Designing a nanobody against Entomospira LolA

LolA is a carrier protein that ferries lipoproteins to the bacterial outer membrane, and this one came from Entomospira. The site was a largely hydrophobic surface of strands and loops, bordered by charged side chains.

Target sequence: MHKIYLILLTLFLAGSLGAQESADAFFQRVSDRYAKIEDYDAAVRIQRGERIEFGRLRYKSPNLLRLDYTAPSGQILVVSENKVELYLPRSGVVMEQVLPAQSDAEVMGLSGNGLRLLRENYFISFSNNGQPEPLESGSAERVVKLSLKWRVNAEGFRSLEISVNPETLLIRRITGITSLFENIRYDFTNITINRGMNSSIFVFTPEEGQSVVRYPNFLNLQDN

Starting nanobody: QVQLQESGGGLVQAGGSLRLSCAASGTNLGVLETGWYRQAPGKEREFVATIFLDVDTSYADSVKGRFTISRDNAKNTVYLQMNSLKPEDTAVYYCAVGPPPFIIFMGGYAYWGQGTQVTVSS

Computed backbone of the complex, before any changes:
């Protein structure tokens, strides 16, 4: 009698606990969500210490990305096929990098393959118990927070925290400590997806009559 | 290939001054975020100062008012003027250049110099 009740209670609790999701499984669902995004448009806020930048991020699957900065005004980042271009209008300069591997190109933005590569390089846990919580004190937005710790000593983000809207599986915030030991925060808002975005926007074209100086290999992704 | 070479370190009395230089090749420091960092024995490497696009400078609280970061675009060189030096400023000083923030999802694109020793005696 007593052993039978313990078995039934254990099975009932195990059934309830079996509904809980590991941090790794939750991150996989986020990655799978992003793998199904054909295009993505968002406002982005980037904070590094006291420096704050704003822009409009547009993405088209599998690896096209454009960031039009509103602060600093006129700065543009374009990822197209196998190349990154960063236009710095104040200097009249374009910084260029050929991307030697598709996996390197796919981590330039928030892509399904880029997120899976993060899973391979980081230990993933919930920052809390995996329950939805406010984005920050006083916020009405609820997120699930994931803590990512680097698996080995490598030259990347030393640590990351990713805040995910659990209803949409879209990333709302990324915070981290860079390889330069700086705190950085990305905020993504006003997100729209699958609007039929034209791939022609993922081309940097200098203004007519404006000369620019191009500096290649600024990321040194190919050991020369 | 990006190469950074620090110079200007040495032994100095407390209250003295030093000027560190970071000369670059293989990249244009005038268009990237460039900074100074330091590591004292037994401590983690820490931020000292950065300069971005000639107008955006930032300093650690411990060095504000004493240290000045600057850049000479013609020489592709970033400087750290260190005044009113204290014994707690003793460290190896590194210059570094990093990519735009969104690109850093690719990890490990920061380039570091080999460092220059600064020793401040009391």
């Amino acid at each position: 009698m007593h052993k039978i009740y313990l078995i039934l209670l254990t099975l009932f609790l195990a059934g309830s606990l079996g509904a809980q999701e590991s941090a790794d499984a939750f991150f996989q669902r986020v990655s799978d969500r992003y793998a199904k995004i054909e295009d993505y448009d968002a406002a982005v806020r980037i904070q590094r210490g006291e420096r704050i930048e704003f822009g409009r991020l547009r993405y088209k699957s599998p690896n096209l990305l454009r960031l039009d900065y509103t602060a600093p005004s006129g700065q543009i980042l374009v990822v197209s096929e196998n190349k990154v271009e960063l236009y710095l209008p104040r200097s009249g300069v374009v910084m260029e990098q050929v991307l030697p591997a598709q996996s390197d190109a796919e981590v330039m933005g928030l892509s399904g393959n880029g997120l899976r590569l993060l899973r391979e390089n980081y230990f993933i846990s919930f920052s809390n118990n995996g329950q939805p919580e406010p984005l920050e004190s006083g916020s009405a937005e609820r997120v699930v927070k994931l803590s990512l710790k680097w698996r080995v000593n490598a030259e990347g983000f030393r640590s990351l925290e990713i805040s995910v809207n659990p209803e949409t599986l879209l990333i709302r915030r990324i915070t981290g400590i860079t390889s330069l030991f700086e705190n950085i925060r990305y905020d993504f808002t006003n997100i729209t997806i699958n609007r039929g975005m034209n791939s022609s926007i993922f081309v940097f074209t200098p203004e007519e009559g404006q000369s620019v100086v191009r500096y290649p290999n600024f990321l040194n992704l190919q050991d020369n | 290939q990006v190469q950074l070479q620090e110079s200007g370190g040495g032994l100095v009395q407390a209250g003295g001054s030093l000027r560190l230089s970071c000369a670059a090749s293989g990249t244009n420091l005038g268009v990237l975020e460039t900074g100074w960092y330091r590591q004292a024995p037994g401590k983690e490497r820490e931020f000292v100062a950065t300069i971005f696009l000639d107008v955006d400078t930032s300093y650690a609280d411990s060095v504000k008012g004493r240290f000045t970061i600057s850049r000479d675009n013609a020489k592709n060189t970033v400087y750290l003027q260190m005044n009113s030096l204290k014994p707690e400023d003793t460290a190896v000083y590194y210059c570094a250049v990093g990519p735009p923030p969104f690109i850093i999802f690719m990890g490990g694109y920061a380039y570091w110099g080999q460092g220059t020793q600064v020793t401040v005696s009391s």

Residues are numbered sequentially along each chain, not by an antibody scheme. All structures and binding effects here are computed predictions, not experimental findings. Each round was compared with the baseline, the best design up to that point. Swapped residues always belong to the nanobody, and the partners they touch belong to LolA.

Round one made the swap I103L in CDR3, where isoleucine lay against LolA's Met108. Predicted affinity following I103L turned out about the same, so the baseline stood. Leucine only grazed Leu77, Met108 and Leu219, suggesting that either branched hydrophobe would serve.

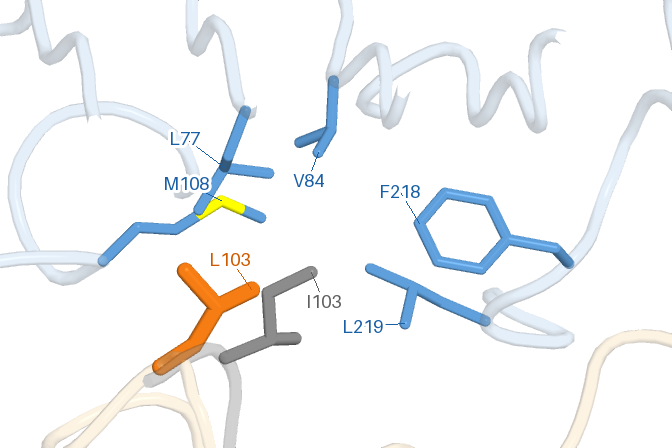
I103L near LolA's Leu77, Met108 and Leu219, with the old side chain gray, the new one orange and target residues blue. These views use one predicted model apiece and draw its polar contacts as dashes; some don't hold up in repeat predictions, and the text doesn't count them.

Round two tried V31T/F102L/Y109R. Val31 in CDR1 touched Val93 and Met95, while in CDR3, Phe102 touched Leu77 and Tyr109 touched Leu219 and Leu221. Once the swaps were made, the modelled interaction was strengthened, and all three entered the baseline. The pose shifted: Thr31 met Met95 and Tyr215, Leu102 met Phe218 and Leu219 and made a backbone hydrogen bond to Tyr186, and Arg109 formed a salt bridge with Glu155. Both charge pairing and repacking may have helped, though no swap was isolated.

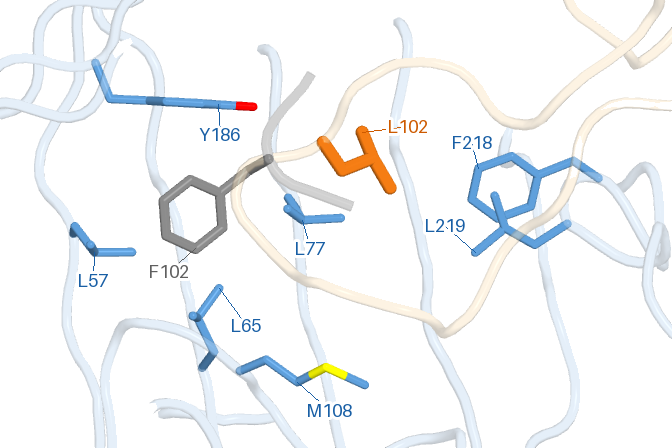
F102L among LolA's Leu77, Tyr186, Phe218 and Leu219.

Round three tested T31G/P100Y/Y111K. Thr31 rested on Met95 and Tyr215; in CDR3, Pro100 rested on Phe218 and Tyr111 skimmed Asp223. The swaps left predicted binding about as it was and were not kept. Tyr100 hydrogen-bonded to Arg48 and the Phe218 backbone, but Gly31 made only faint contact, Lys111 had no steady partner, and the nanobody's Glu33 lost its salt bridge to Arg48. Gains and losses probably cancelled.

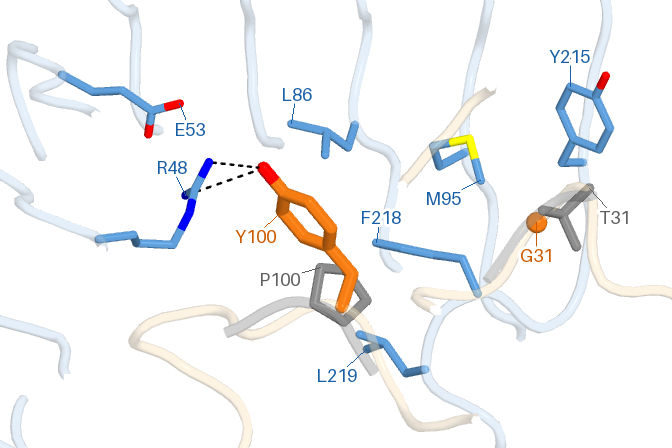
P100Y and T31G with LolA's Arg48, Met95, Tyr215 and Phe218.

Round four was E33D in CDR1. Glu33 paired with Arg48 but also sat near the negative Glu182. The variant was predicted to be better able to bind LolA and became the baseline. Asp33 kept the salt bridge without the close like charge, and in CDR2, Phe52 settled against Arg48 and Arg51 while Asp54 paired with Arg51. Being one carbon shorter apparently preserved the attraction and eased the repulsion.

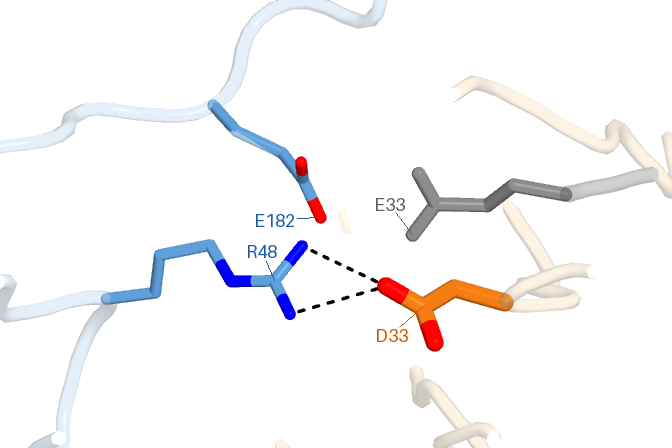
E33D beside LolA's Arg48 and Glu182.

Round five combined D33W/V97Y/P101D. Asp33 held Arg48, and in CDR3, Val97 brushed Leu180. Pro101 nestled among Ile46, Arg48, Ile184 and Tyr186, with a backbone hydrogen bond to Tyr186. This variant was a drop, with weaker predicted binding. Trp33 traded the salt bridge for contact with Phe218, Tyr97 remained peripheral, and Asp101 hydrogen-bonded through backbone to Arg48 but packed only against Ile184. Losing both an ion pair and a snug hydrophobic fit was the likely cost.

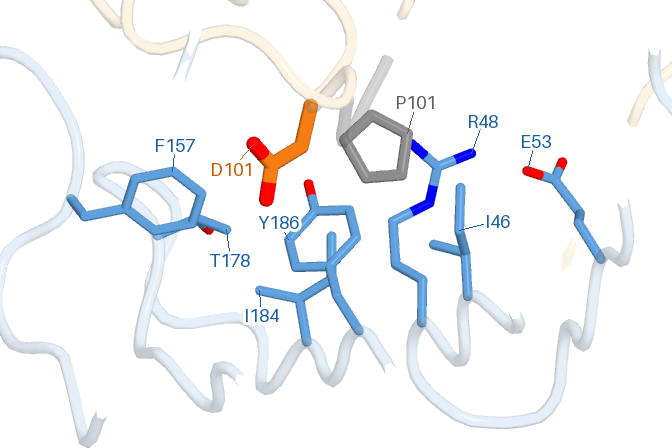
P101D among LolA's Ile46, Arg48, Ile184 and Tyr186.

Round six brought D54W/V97S/F105I. Asp54 paired with Arg51 and made a backbone hydrogen bond to Arg90, Val97 brushed Leu180, and Phe105 in CDR3 lay on Phe157. Computed affinity came out lower. Trp54 spread over Leu88, Val93, Met95 and Tyr215, Ser97 still hardly reached Leu180, and Ile105 moved to Leu118. The added hydrophobic contact may not have repaid the lost salt bridge and aromatic pairing.

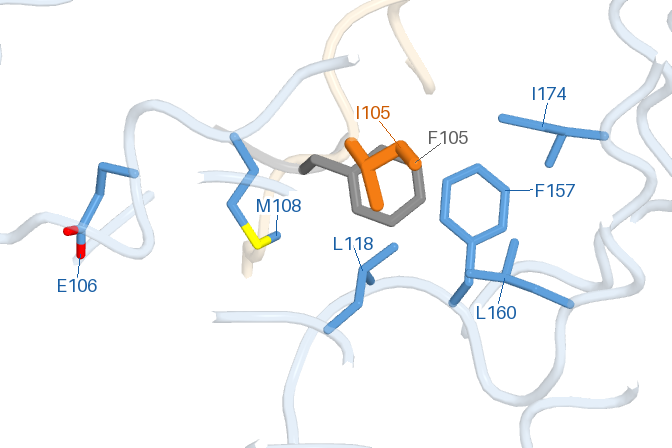
F105I with LolA's Met108, Leu118 and Phe157.

Round seven tried F52Y/P101Q/G107Y. Phe52 leaned on Arg48 and Arg51, Pro101 filled its pocket beside Tyr186, and Gly107 in CDR3 grazed Glu155 and Leu221. With these in place, the predicted interaction was undermined. Tyr52 kept both arginines and Tyr107 reached Leu221, but Gln101 touched only Thr178 and Ile184. The polar glutamine, missing the Tyr186 hydrogen bond, was a plausible culprit.

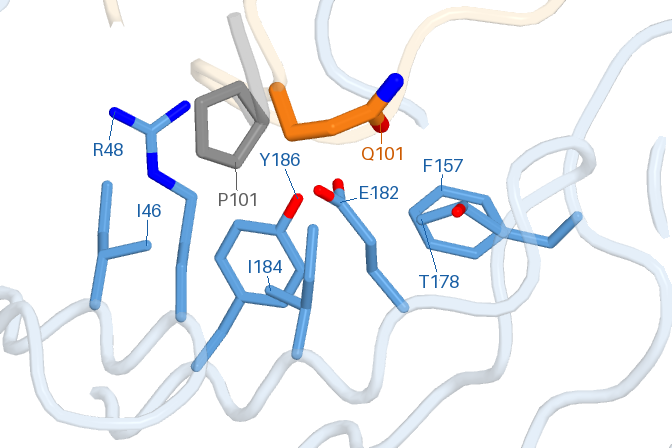
P101Q near LolA's Thr178, Ile184 and Tyr186.

Round eight tested P101Y/I104L/G107E. Pro101 and Gly107 sat as before, and Ile104 in CDR3 lay against Gly156 and Phe157. Their combined effect was to weaken modelled binding. Tyr101 retained only Ile184, Leu104 moved to Gly109, Leu110, Tyr186 and Phe188, and Glu107 scarcely engaged. A large ring seemed a poor substitute for compact proline, though the other swaps may have contributed.

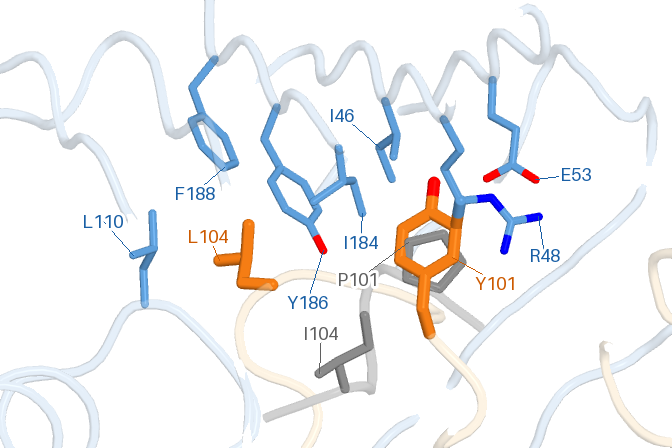
P101Y and I104L with LolA's Leu110, Ile184, Tyr186 and Phe188.

Round nine made F52K/I103T/G107N. Phe52 lay on the two arginines, Ile103 now touched Leu77, Phe218 and Leu219, and Gly107 made only glancing contact. The variant was expected to be less able to bind. The pose shifted, Lys52 paired with Glu182, Asn107 met Gly156, and Thr103 touched its neighbours only lightly. The nanobody's Pro101 also lost its hydrogen bond to Tyr186. Threonine was perhaps too small and polar for this oily patch.

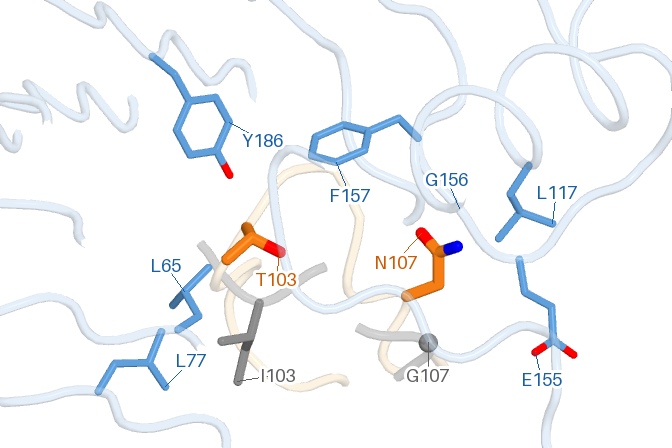
I103T and G107N near LolA's Leu77, Gly156 and Phe157, with the old binder laid onto the new pose.

Round ten combined F105I/G108R/Y111W in CDR3. Phe105 touched Phe157, Gly108 skimmed Leu219 and Leu221, and Tyr111 now touched Asn220. Predicted to bind worse, the variant was dropped. Arg108 gained a salt bridge to Glu155 and Trp111 kept Asn220, but Ile105 again left Phe157, this time for Val107 and Leu118. The repeat suggested that the aromatic ring mattered, without proving it.

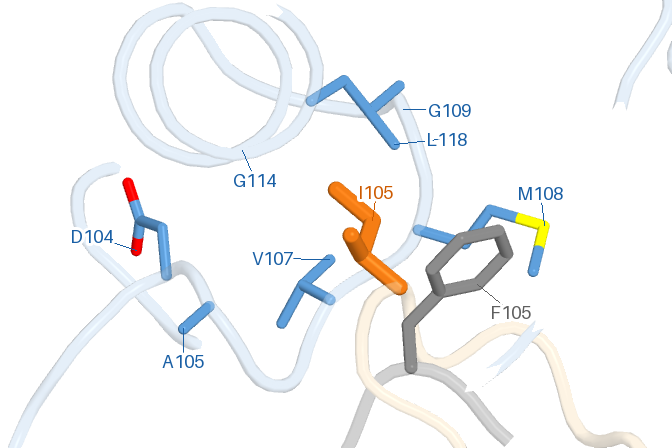
F105I near LolA's Val107, Met108 and Leu118.

Round eleven was T31G/A96T/G108E. Thr31 rested on Met95 and Tyr215, Ala96 at the base of CDR3 brushed Leu180, and Gly108 skimmed Leu219 and Leu221. Predicted affinity turned out far lower. The pose shifted, Gly31 kept only light contact, Thr96 pressed on Leu180, Glu108 made a backbone hydrogen bond to Ser179, and the nanobody's Trp112 lost Phe181. T31G had been tolerated in round three's combination, so suspicion leaned toward the other two swaps.

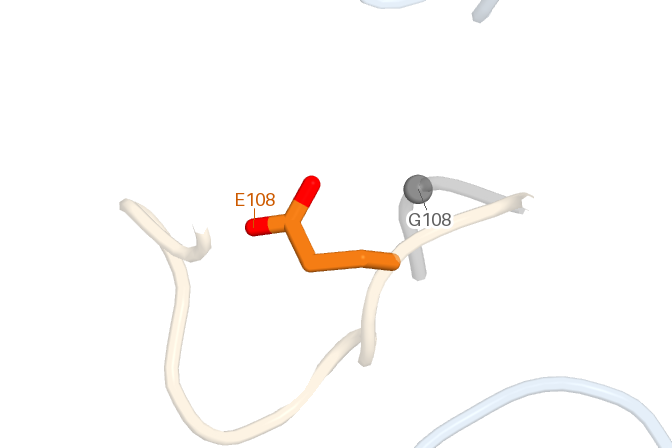
G108E, with the old binder laid onto the new pose and no target residue close enough to draw.

Round twelve tried P101I alone, replacing the proline held by Ile46, Arg48, Ile184 and Tyr186. Once it was made, the computed interaction was weakened. Ile101 kept only Arg48 and Ile184, and a backbone hydrogen bond to Tyr186 came from the nanobody's Leu102 instead. Hydrophobicity was evidently not enough; the pocket probably favored proline's shape and constrained backbone.

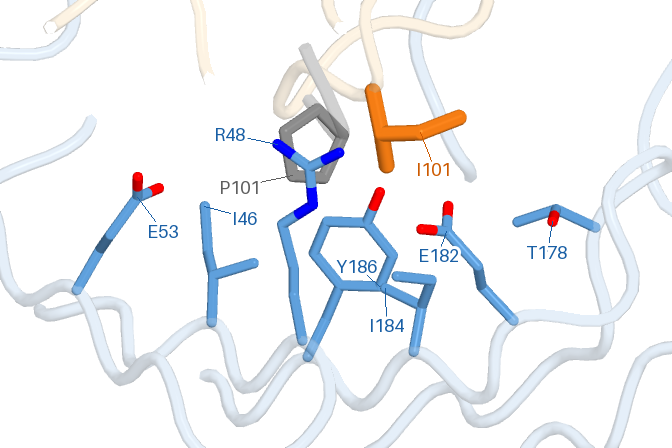
P101I among LolA's Ile46, Arg48, Ile184 and Tyr186.

Round thirteen tested P100G, where proline by now only grazed Leu86 and Phe218. What this did to predicted binding was weaken it sharply. Gly100 hardly touched Arg48, the pose shifted, and the neighbouring Pro101 lost its hydrogen bond to Tyr186. Such light contacts could not explain so large a loss. Since tyrosine had been tolerated here in round three, glycine's flexibility may have unsettled the loop.

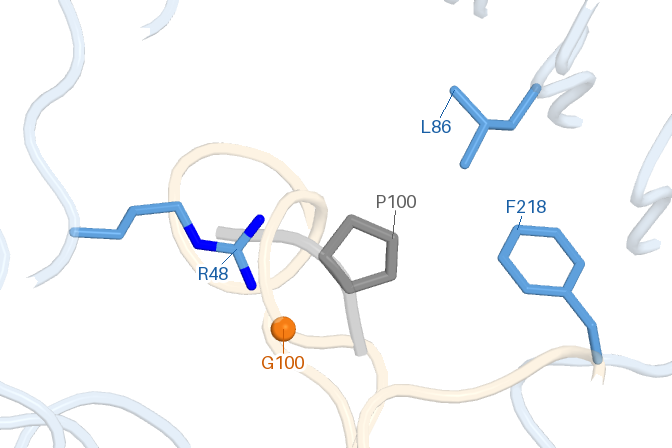
P100G beside LolA's Arg48, Leu86 and Phe218.

Round fourteen combined G30R/I103L/M106L. Gly30 in CDR1 had no steady partner, Ile103 touched Leu77, Phe218 and Leu219, and Met106 in CDR3 touched Val79 and Val84. The variant was predicted to be better able to bind, and it became the baseline. Arg30 lay against Tyr215, Leu103 added Val84, and Leu106 moved to Ala105 and Val107. The nanobody's Arg109 also regained its salt bridge to Glu155. Broader packing probably helped, but credit could not be assigned, and I103L alone had made little difference in the starting design.

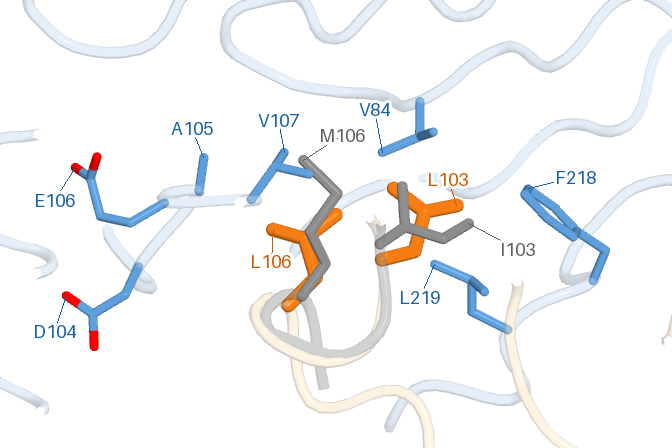
M106L and I103L with LolA's Val84, Ala105, Val107, Phe218 and Leu219.

Round fifteen made L32Y/P101I/G108D. Leu32 in CDR1 brushed Phe218 and Asn220, Pro101 occupied its pocket, and Gly108 skimmed Leu219 and Leu221. This was a drop, with poorer modelled binding. Tyr32 hydrogen-bonded to Asn220, but the pose shifted, Ile101 missed Ile46 and Tyr186, and Asp108 sat loosely by Glu155 and Gly156. The result fitted the earlier cost of P101I, and an acid near Glu155 may have added to it.

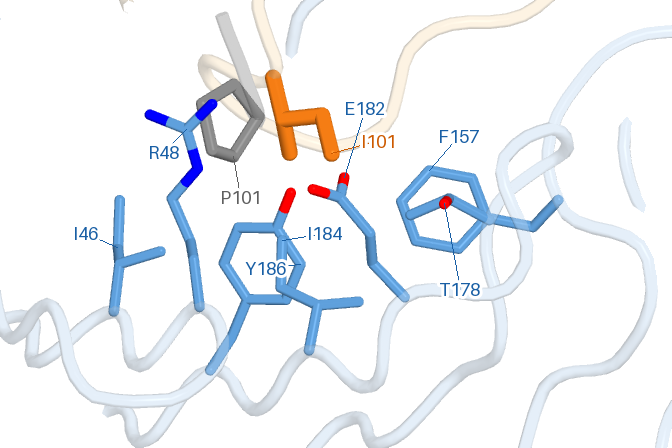
P101I near LolA's Arg48, Thr178, Ile184 and Tyr186.

The best design was the one from round fourteen, carrying G30R/V31T/E33D/F102L/I103L/M106L/Y109R. It was predicted to bind far better than the starting nanobody, with a confidently modelled interface.

Final nanobody: QVQLQESGGGLVQAGGSLRLSCAASGTNLRTLDTGWYRQAPGKEREFVATIFLDVDTSYADSVKGRFTISRDNAKNTVYLQMNSLKPEDTAVYYCAVGPPPLLIFLGGRAYWGQGTQVTVSS

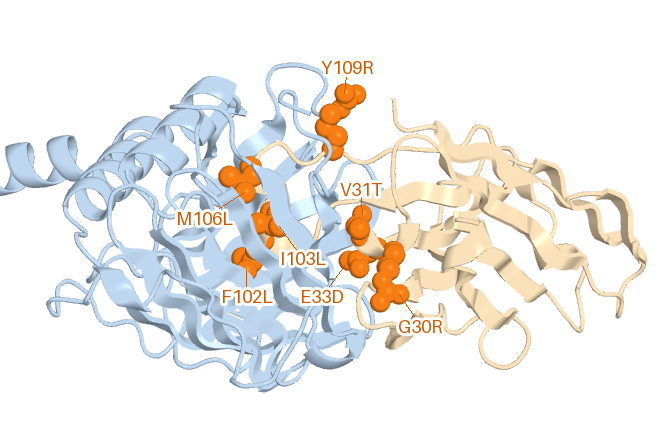
The whole final complex, with LolA pale blue, the nanobody pale orange and side chains that differ from the start as orange spheres.

For this target, the predictions favored a hydrophobic CDR3 anchored by Pro101 against LolA's Ile46, Arg48, Ile184 and Tyr186, with the nanobody's Pro100 likely steadying the loop. Leucines at nanobody positions 102, 103 and 106 covered an oily surface including LolA's Leu67, Leu77, Val84 and Val107, while Ile104 and the aromatic Phe105 met its Phe157.

Around that core, the models favored a short acid at position 33 facing LolA's Arg48, aspartates at 54 and 56 facing its Arg51, and arginine at 109 facing its Glu155. The nanobody's Arg30 and Thr31 rested on the target's Tyr215, and framework residues Tyr37, Arg45 and Trp112 covered its Leu180 and Phe181.

The predictions argued most clearly against replacing Pro101, putting glycine at 100, or letting an acid at 33 approach LolA's Glu182. More tentatively, since these swaps were tested only in combination, they disfavored trading the acids at 33 and 54 for tryptophan, removing the ring at 105, putting a polar residue at 103, and adding side chains at the nanobody's Gly107 and Gly108.